# Nanobody design against a Shewanellaceae transcriptional antiterminator

An isoleucine on a target helix lies at the heart of this site, with five side chains of the starting nanobody gathered around it. The target is a transcriptional antiterminator from Shewanellaceae, possibly a single domain of it, and the site extends from the helix onto neighbouring strands.

Target sequence: MMTPYQPISCSLYDQIELACIKGKTIKIELLDGSEITAVPKTTETHSDKNEYLVLTNAEQEVSIRLDLIAMLHFCL

Starting nanobody: QVQLVESGGALVQPGGSLRLSCAASGFSVSRYLMRWYRQAPGKEREWVAGMYSRGRMVSYEDSVKGRFTISRDDARNTVYLQMNSLKPEDTAVYYCNVYIRRDYWGQGTQVTVSS

Residues are numbered sequentially along each chain, not by an antibody scheme, which makes that isoleucine Ile21. All structures and binding effects here are computed, so they are plausible estimates rather than measurements. Each candidate mutates the binder and is compared with the reference, the best design so far.

## Candidate 1

The variant with tyrosine 52 to tryptophan, arginine 56 to histidine and aspartate 103 to asparagine shows poorer predicted binding. In the reference, Tyr52 hydrogen-bonds to target Thr43, Arg56 forms salt bridges with target Asp14 and Glu17, and Asp103 pairs with target Lys41. Losing charge pairs may hurt, but the candidate cannot be placed reliably.

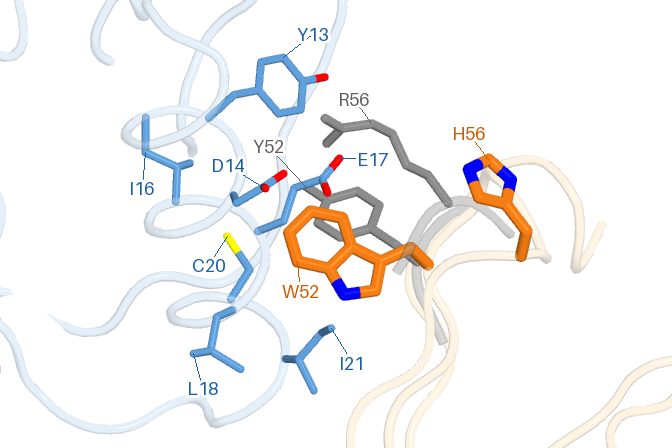
Tyrosine 52 to tryptophan and arginine 56 to histidine, overlaid on the reference pose, with old side chains gray, new ones orange and target residues, including Asp14, Glu17 and Ile21, blue. The close-ups each come from a single predicted structure, whose polar contacts are dashed; the text counts only contacts that most of the models share.

## Candidate 2

With the reference as the baseline, leucine 33 to alanine raises predicted affinity. Leu33 in CDR1 rests against target Cys20 and Ile21, whereas alanine only grazes Cys20 and Lys41. Binder Arg35 no longer sits close to the like charge of target Lys41, so a smaller residue may let the interface settle more comfortably. Binder Arg56 loses its bridge to target Glu17, and binder Ser59 its packing against Ile21. This candidate becomes the reference.

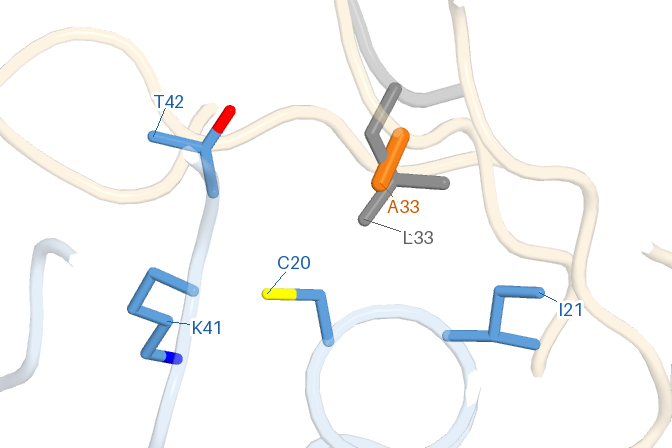
Leucine 33 to alanine beside target Cys20, Ile21, Lys41 and Thr42.

## Candidate 3

When introduced together, tyrosine 52 to methionine, tyrosine 99 to arginine and aspartate 103 to phenylalanine severely impair predicted binding. No dependable pose emerges. Methionine lacks the hydroxyl that bonds to target Thr43, while in CDR3 a positive charge replaces the ring lying against target Lys41, and that lysine's acidic partner disappears. Any of these could contribute.

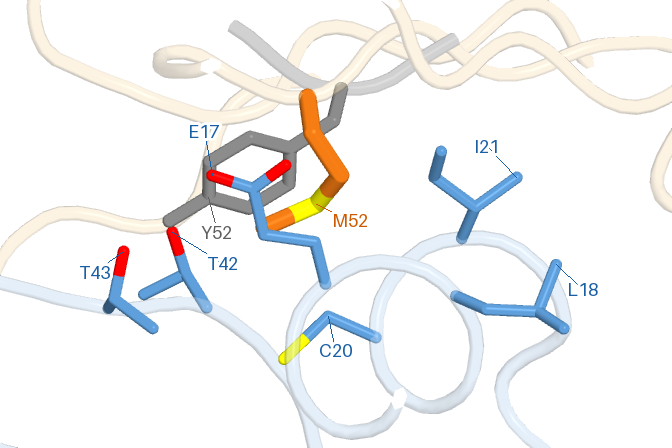
Tyrosine 52 to methionine near target Glu17, Cys20, Ile21 and Thr43.

## Candidate 4

The variant carrying arginine 35 to proline, arginine 54 to asparagine and arginine 101 to lysine shows far poorer modelled binding. In the reference, Arg35 hydrogen-bonds to the target backbone at Cys20, Ile21 and Lys41. Arg54 pairs with target Glu51, and Arg101 with target Glu44 and Glu61. Proline cannot donate hydrogen bonds, a plausible cost, although the new pose is uncertain.

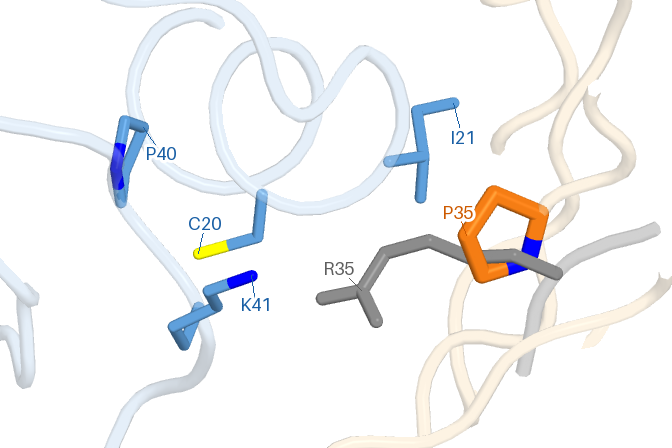
Arginine 35 to proline beside target Cys20, Ile21, Pro40 and Lys41.

## Candidate 5

Relative to the reference, arginine 56 to serine lowers computed affinity. Neither side chain keeps a stable target contact from this CDR2 position, and binder Arg54 gains a hydrogen bond to target Tyr13. The contacts do not explain the decline.

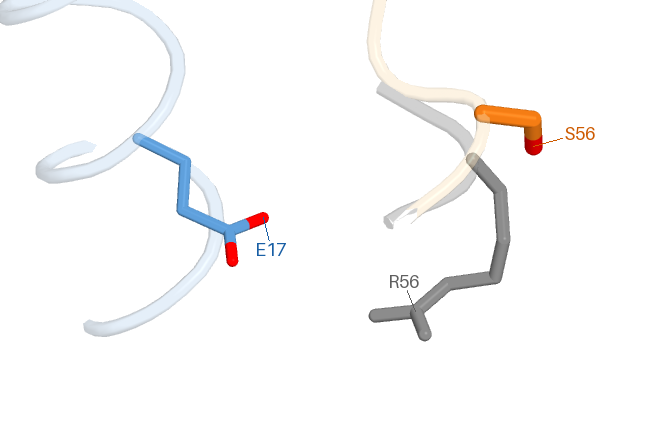
Arginine 56 to serine near target Glu17.

## Candidate 6

In this binder, methionine 57 to tyrosine, serine 59 to tryptophan and arginine 101 to asparagine greatly impair predicted binding. Met57 in CDR2 lies against target Asp14, Leu18 and Ile21; tyrosine instead hydrogen-bonds to Asp14 and touches Glu17. Trp59 presses on target Leu18 and Lys22, which serine only brushes, and Asn101 loses both salt bridges. The added bulk may be poor compensation for lost contact with Ile21.

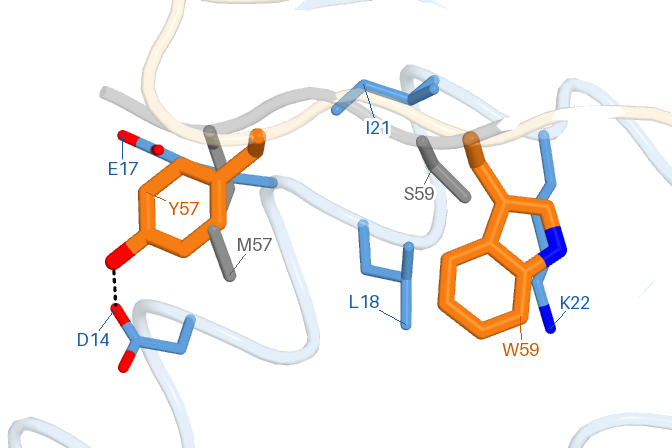
Methionine 57 to tyrosine and serine 59 to tryptophan along target Asp14, Glu17, Leu18, Ile21 and Lys22.

## Candidate 7

The variant combining arginine 35 to tryptophan, tyrosine 52 to isoleucine and arginine 101 to lysine shows much poorer predicted binding. Its placement is unreliable. Lysine keeps the charge facing the target's glutamates, but tryptophan is unlikely to reproduce Arg35's backbone hydrogen bonds, and an isoleucine side chain cannot bond to target Thr43.

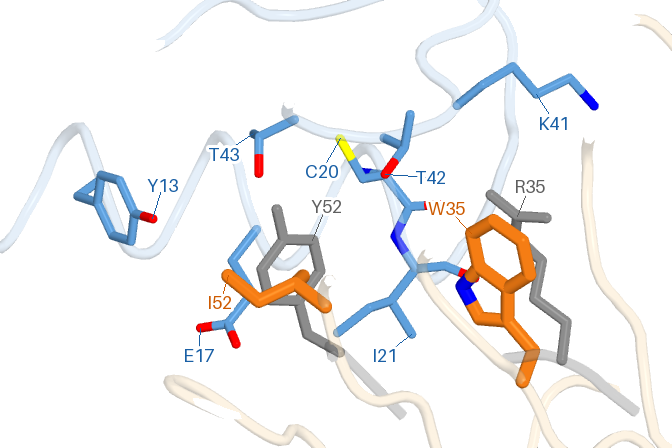
Tyrosine 52 to isoleucine and arginine 35 to tryptophan near target Cys20, Ile21, Lys41 and Thr43.

## Candidate 8

Against the reference, methionine 57 to arginine lowers expected affinity. Arginine retains the packing against target Asp14, Leu18 and Ile21 and adds salt bridges to Asp14 and Glu17. Surface salt bridges compete with water, and these may not repay the cost of bringing a charge beside hydrophobic residues.

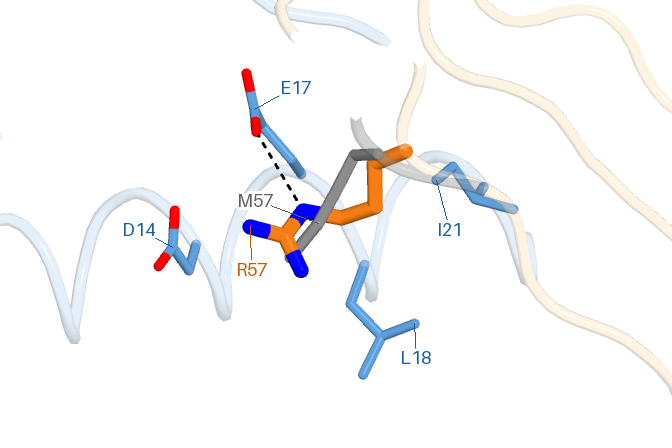
Methionine 57 to arginine beside target Asp14, Glu17, Leu18 and Ile21.

## Candidate 9

When introduced into this binder, arginine 31 to lysine has essentially no effect on predicted binding. The mutation preserves the charge, and neither side chain engages the target consistently from this CDR1 position. The reference stays.

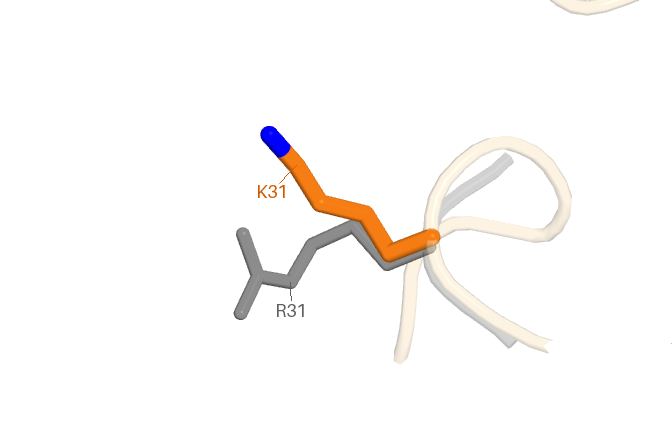
Arginine 31 to lysine, with no target residue near enough to draw.

## Candidate 10

The variant with alanine 33 to tryptophan, arginine 54 to threonine and methionine 57 to histidine shows poorer computed binding. Trp33 lies against target Glu17, Cys20 and Thr42 and makes a backbone hydrogen bond with Thr43. Thr54 loses the bridge to target Glu51, and His57 meets target Tyr13 instead of Leu18 and Ile21. The pose shifts, creating other contacts but breaking hydrogen bonds from binder Arg35 and Trp47 to the target helix backbone, which may outweigh the gains.

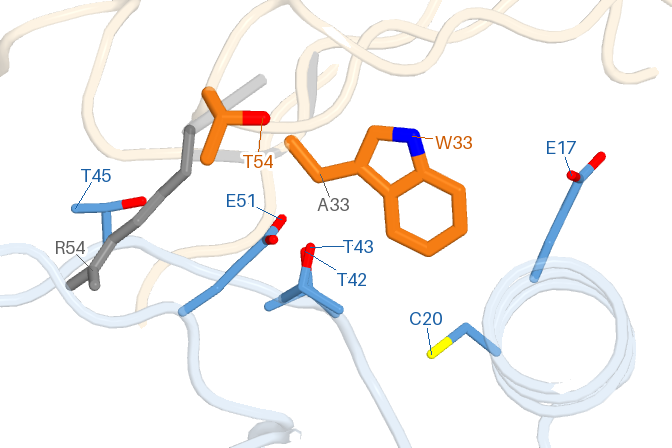
Alanine 33 to tryptophan and arginine 54 to threonine near target Glu17, Cys20, Thr43 and Glu51, with the old binder overlaid on the new pose.

## Candidate 11

Arginine 101 to glycine keeps predicted affinity near the reference baseline. The salt bridges from CDR3 to target Glu44 and Glu61 vanish, while binder Arg54 gains a hydrogen bond to target Tyr13. The bridges apparently add little, or their loss is offset. The mutation is not kept.

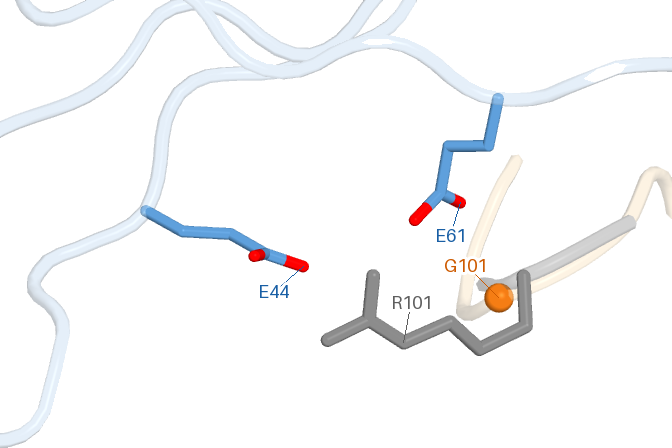
Arginine 101 to glycine opposite target Glu44 and Glu61.

## Candidate 12

Introduced together, glycine 50 to glutamine, tyrosine 99 to aspartate and arginine 101 to tyrosine sharply impair modelled binding. Without a trustworthy pose, the causes are tentative. Gly50 just reaches target Ile21, so glutamine may crowd it. Aspartate replaces a hydrogen-bond donor to target Glu61 with a like charge, and Arg101's bridges go too.

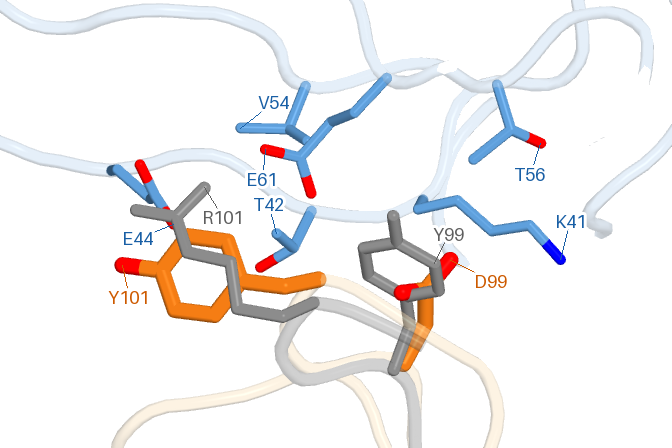
Tyrosine 99 to aspartate and arginine 101 to tyrosine, overlaid on the reference pose near target Lys41, Glu44, Thr56 and Glu61.

## Candidate 13

The variant pairing serine 53 to isoleucine with arginine 56 to serine shows better predicted binding. Neither original CDR2 residue holds a lasting contact. Now Ile53 brushes target Thr42 and Thr43, and Ser56 hydrogen-bonds to target Glu17. Since Ser56 alone is unfavorable in candidate 5, Ile53 appears to make the difference in this pairing, perhaps by adjusting the loop. Both mutations enter the reference.

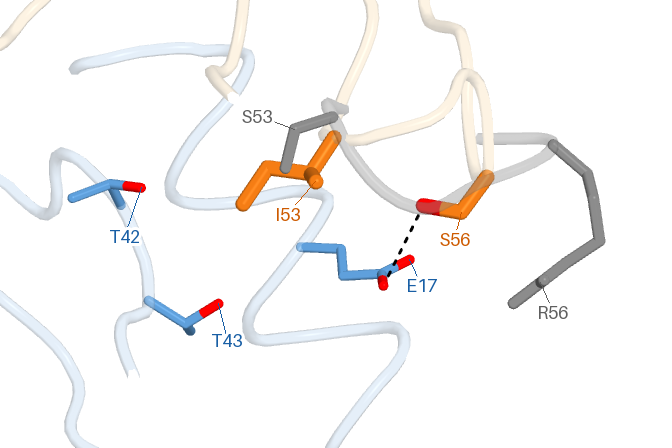
Serine 53 to isoleucine and arginine 56 to serine near target Glu17, Thr42 and Thr43.

## Candidate 14

With the updated reference as the baseline, arginine 31 to lysine lowers predicted affinity. As in candidate 9, where the mutation is neutral, neither residue has a persistent target contact, so the contacts leave the difference unexplained.

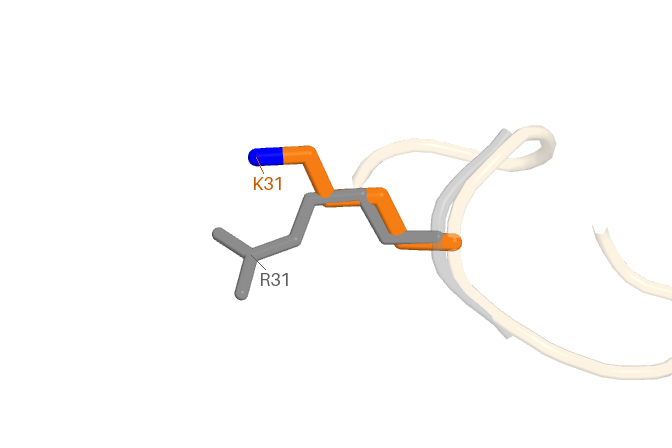
Arginine 31 to lysine, with no target residue in drawing range.

## Candidate 15

When introduced into this binder, serine 28 to threonine, alanine 33 to valine and isoleucine 100 to alanine improve computed binding. Ala33 only skims target Lys41, whereas valine nestles against Ile21 and Thr42. Binder positions 28 and 100 have no regular contact before or after, and Ser56 loses its bond to target Glu17. Valine may fill the space without leucine's length, though its effect is not isolated. All three mutations are carried forward.

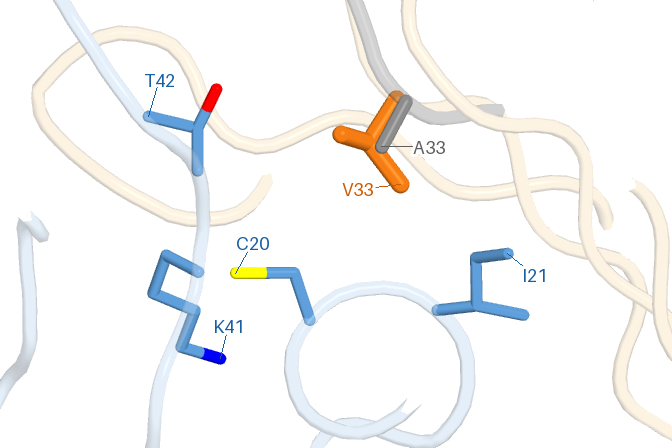
Alanine 33 to valine beside target Cys20, Ile21, Lys41 and Thr42.

## Candidate 16

The variant with glycine 50 to phenylalanine and methionine 57 to threonine shows far poorer predicted binding. It has no reliable pose. Phenylalanine may collide with target Ile21, and threonine is probably too short to match methionine's reach across target Asp14, Glu17, Leu18 and Ile21.

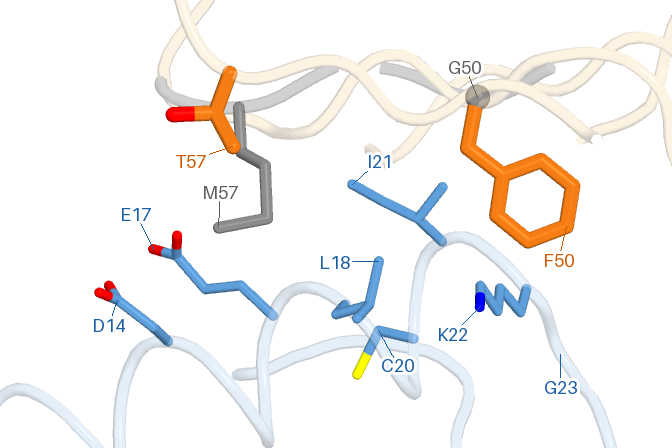
Methionine 57 to threonine and glycine 50 to phenylalanine near target Asp14, Leu18, Ile21 and Lys22.

## Candidate 17

Arginine 31 to lysine with methionine 34 to isoleucine keeps expected affinity at about the reference level. Neither CDR1 position makes sustained contact with the target before or after. The reference is unchanged.

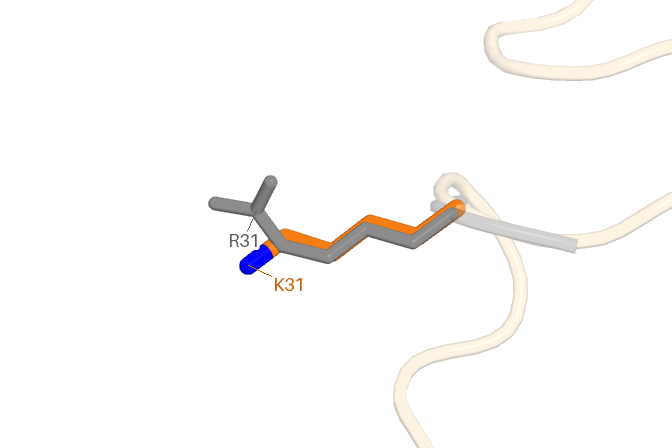
Arginine 31 to lysine, with no target residue close enough to show.

## The resulting design

Candidate 15 is the best overall, with far better predicted binding than the start and a confidently modelled interface. It differs from the start by Thr28, Val33, Ile53, Ser56 and Ala100.

Final nanobody: QVQLVESGGALVQPGGSLRLSCAASGFTVSRYVMRWYRQAPGKEREWVAGMYIRGSMVSYEDSVKGRFTISRDDARNTVYLQMNSLKPEDTAVYYCNVYARRDYWGQGTQVTVSS

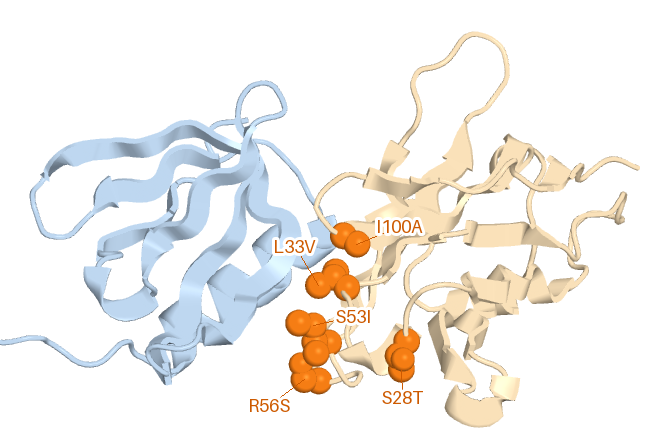
The final complex, with the target pale blue, the binder pale orange and side chains that differ from the start as orange spheres.

## What this target wants from a binder

The predictions favor a close, uncrowded fit around target Ile21. On the binder, that means a small hydrophobic residue at 33, framework Trp47 against target Ile21 and Lys22, and a flexible, uncharged methionine at 57.

They also favor keeping the binder's polar anchors: Arg35 bonded to the target backbone, Tyr52 to target Thr43, Tyr99 to target Glu61 and Asp103 to target Lys41. These are only mutated in combinations, so their individual worth is inferred. Binder Arg101 looks dispensable despite its salt bridges.

The predictions argue against arginine at binder position 57 and, less certainly, against bulky residues at 33 or 50. Extra contacts bring no predicted benefit here when they come at the expense of the packing and backbone hydrogen bonds around target Ile21.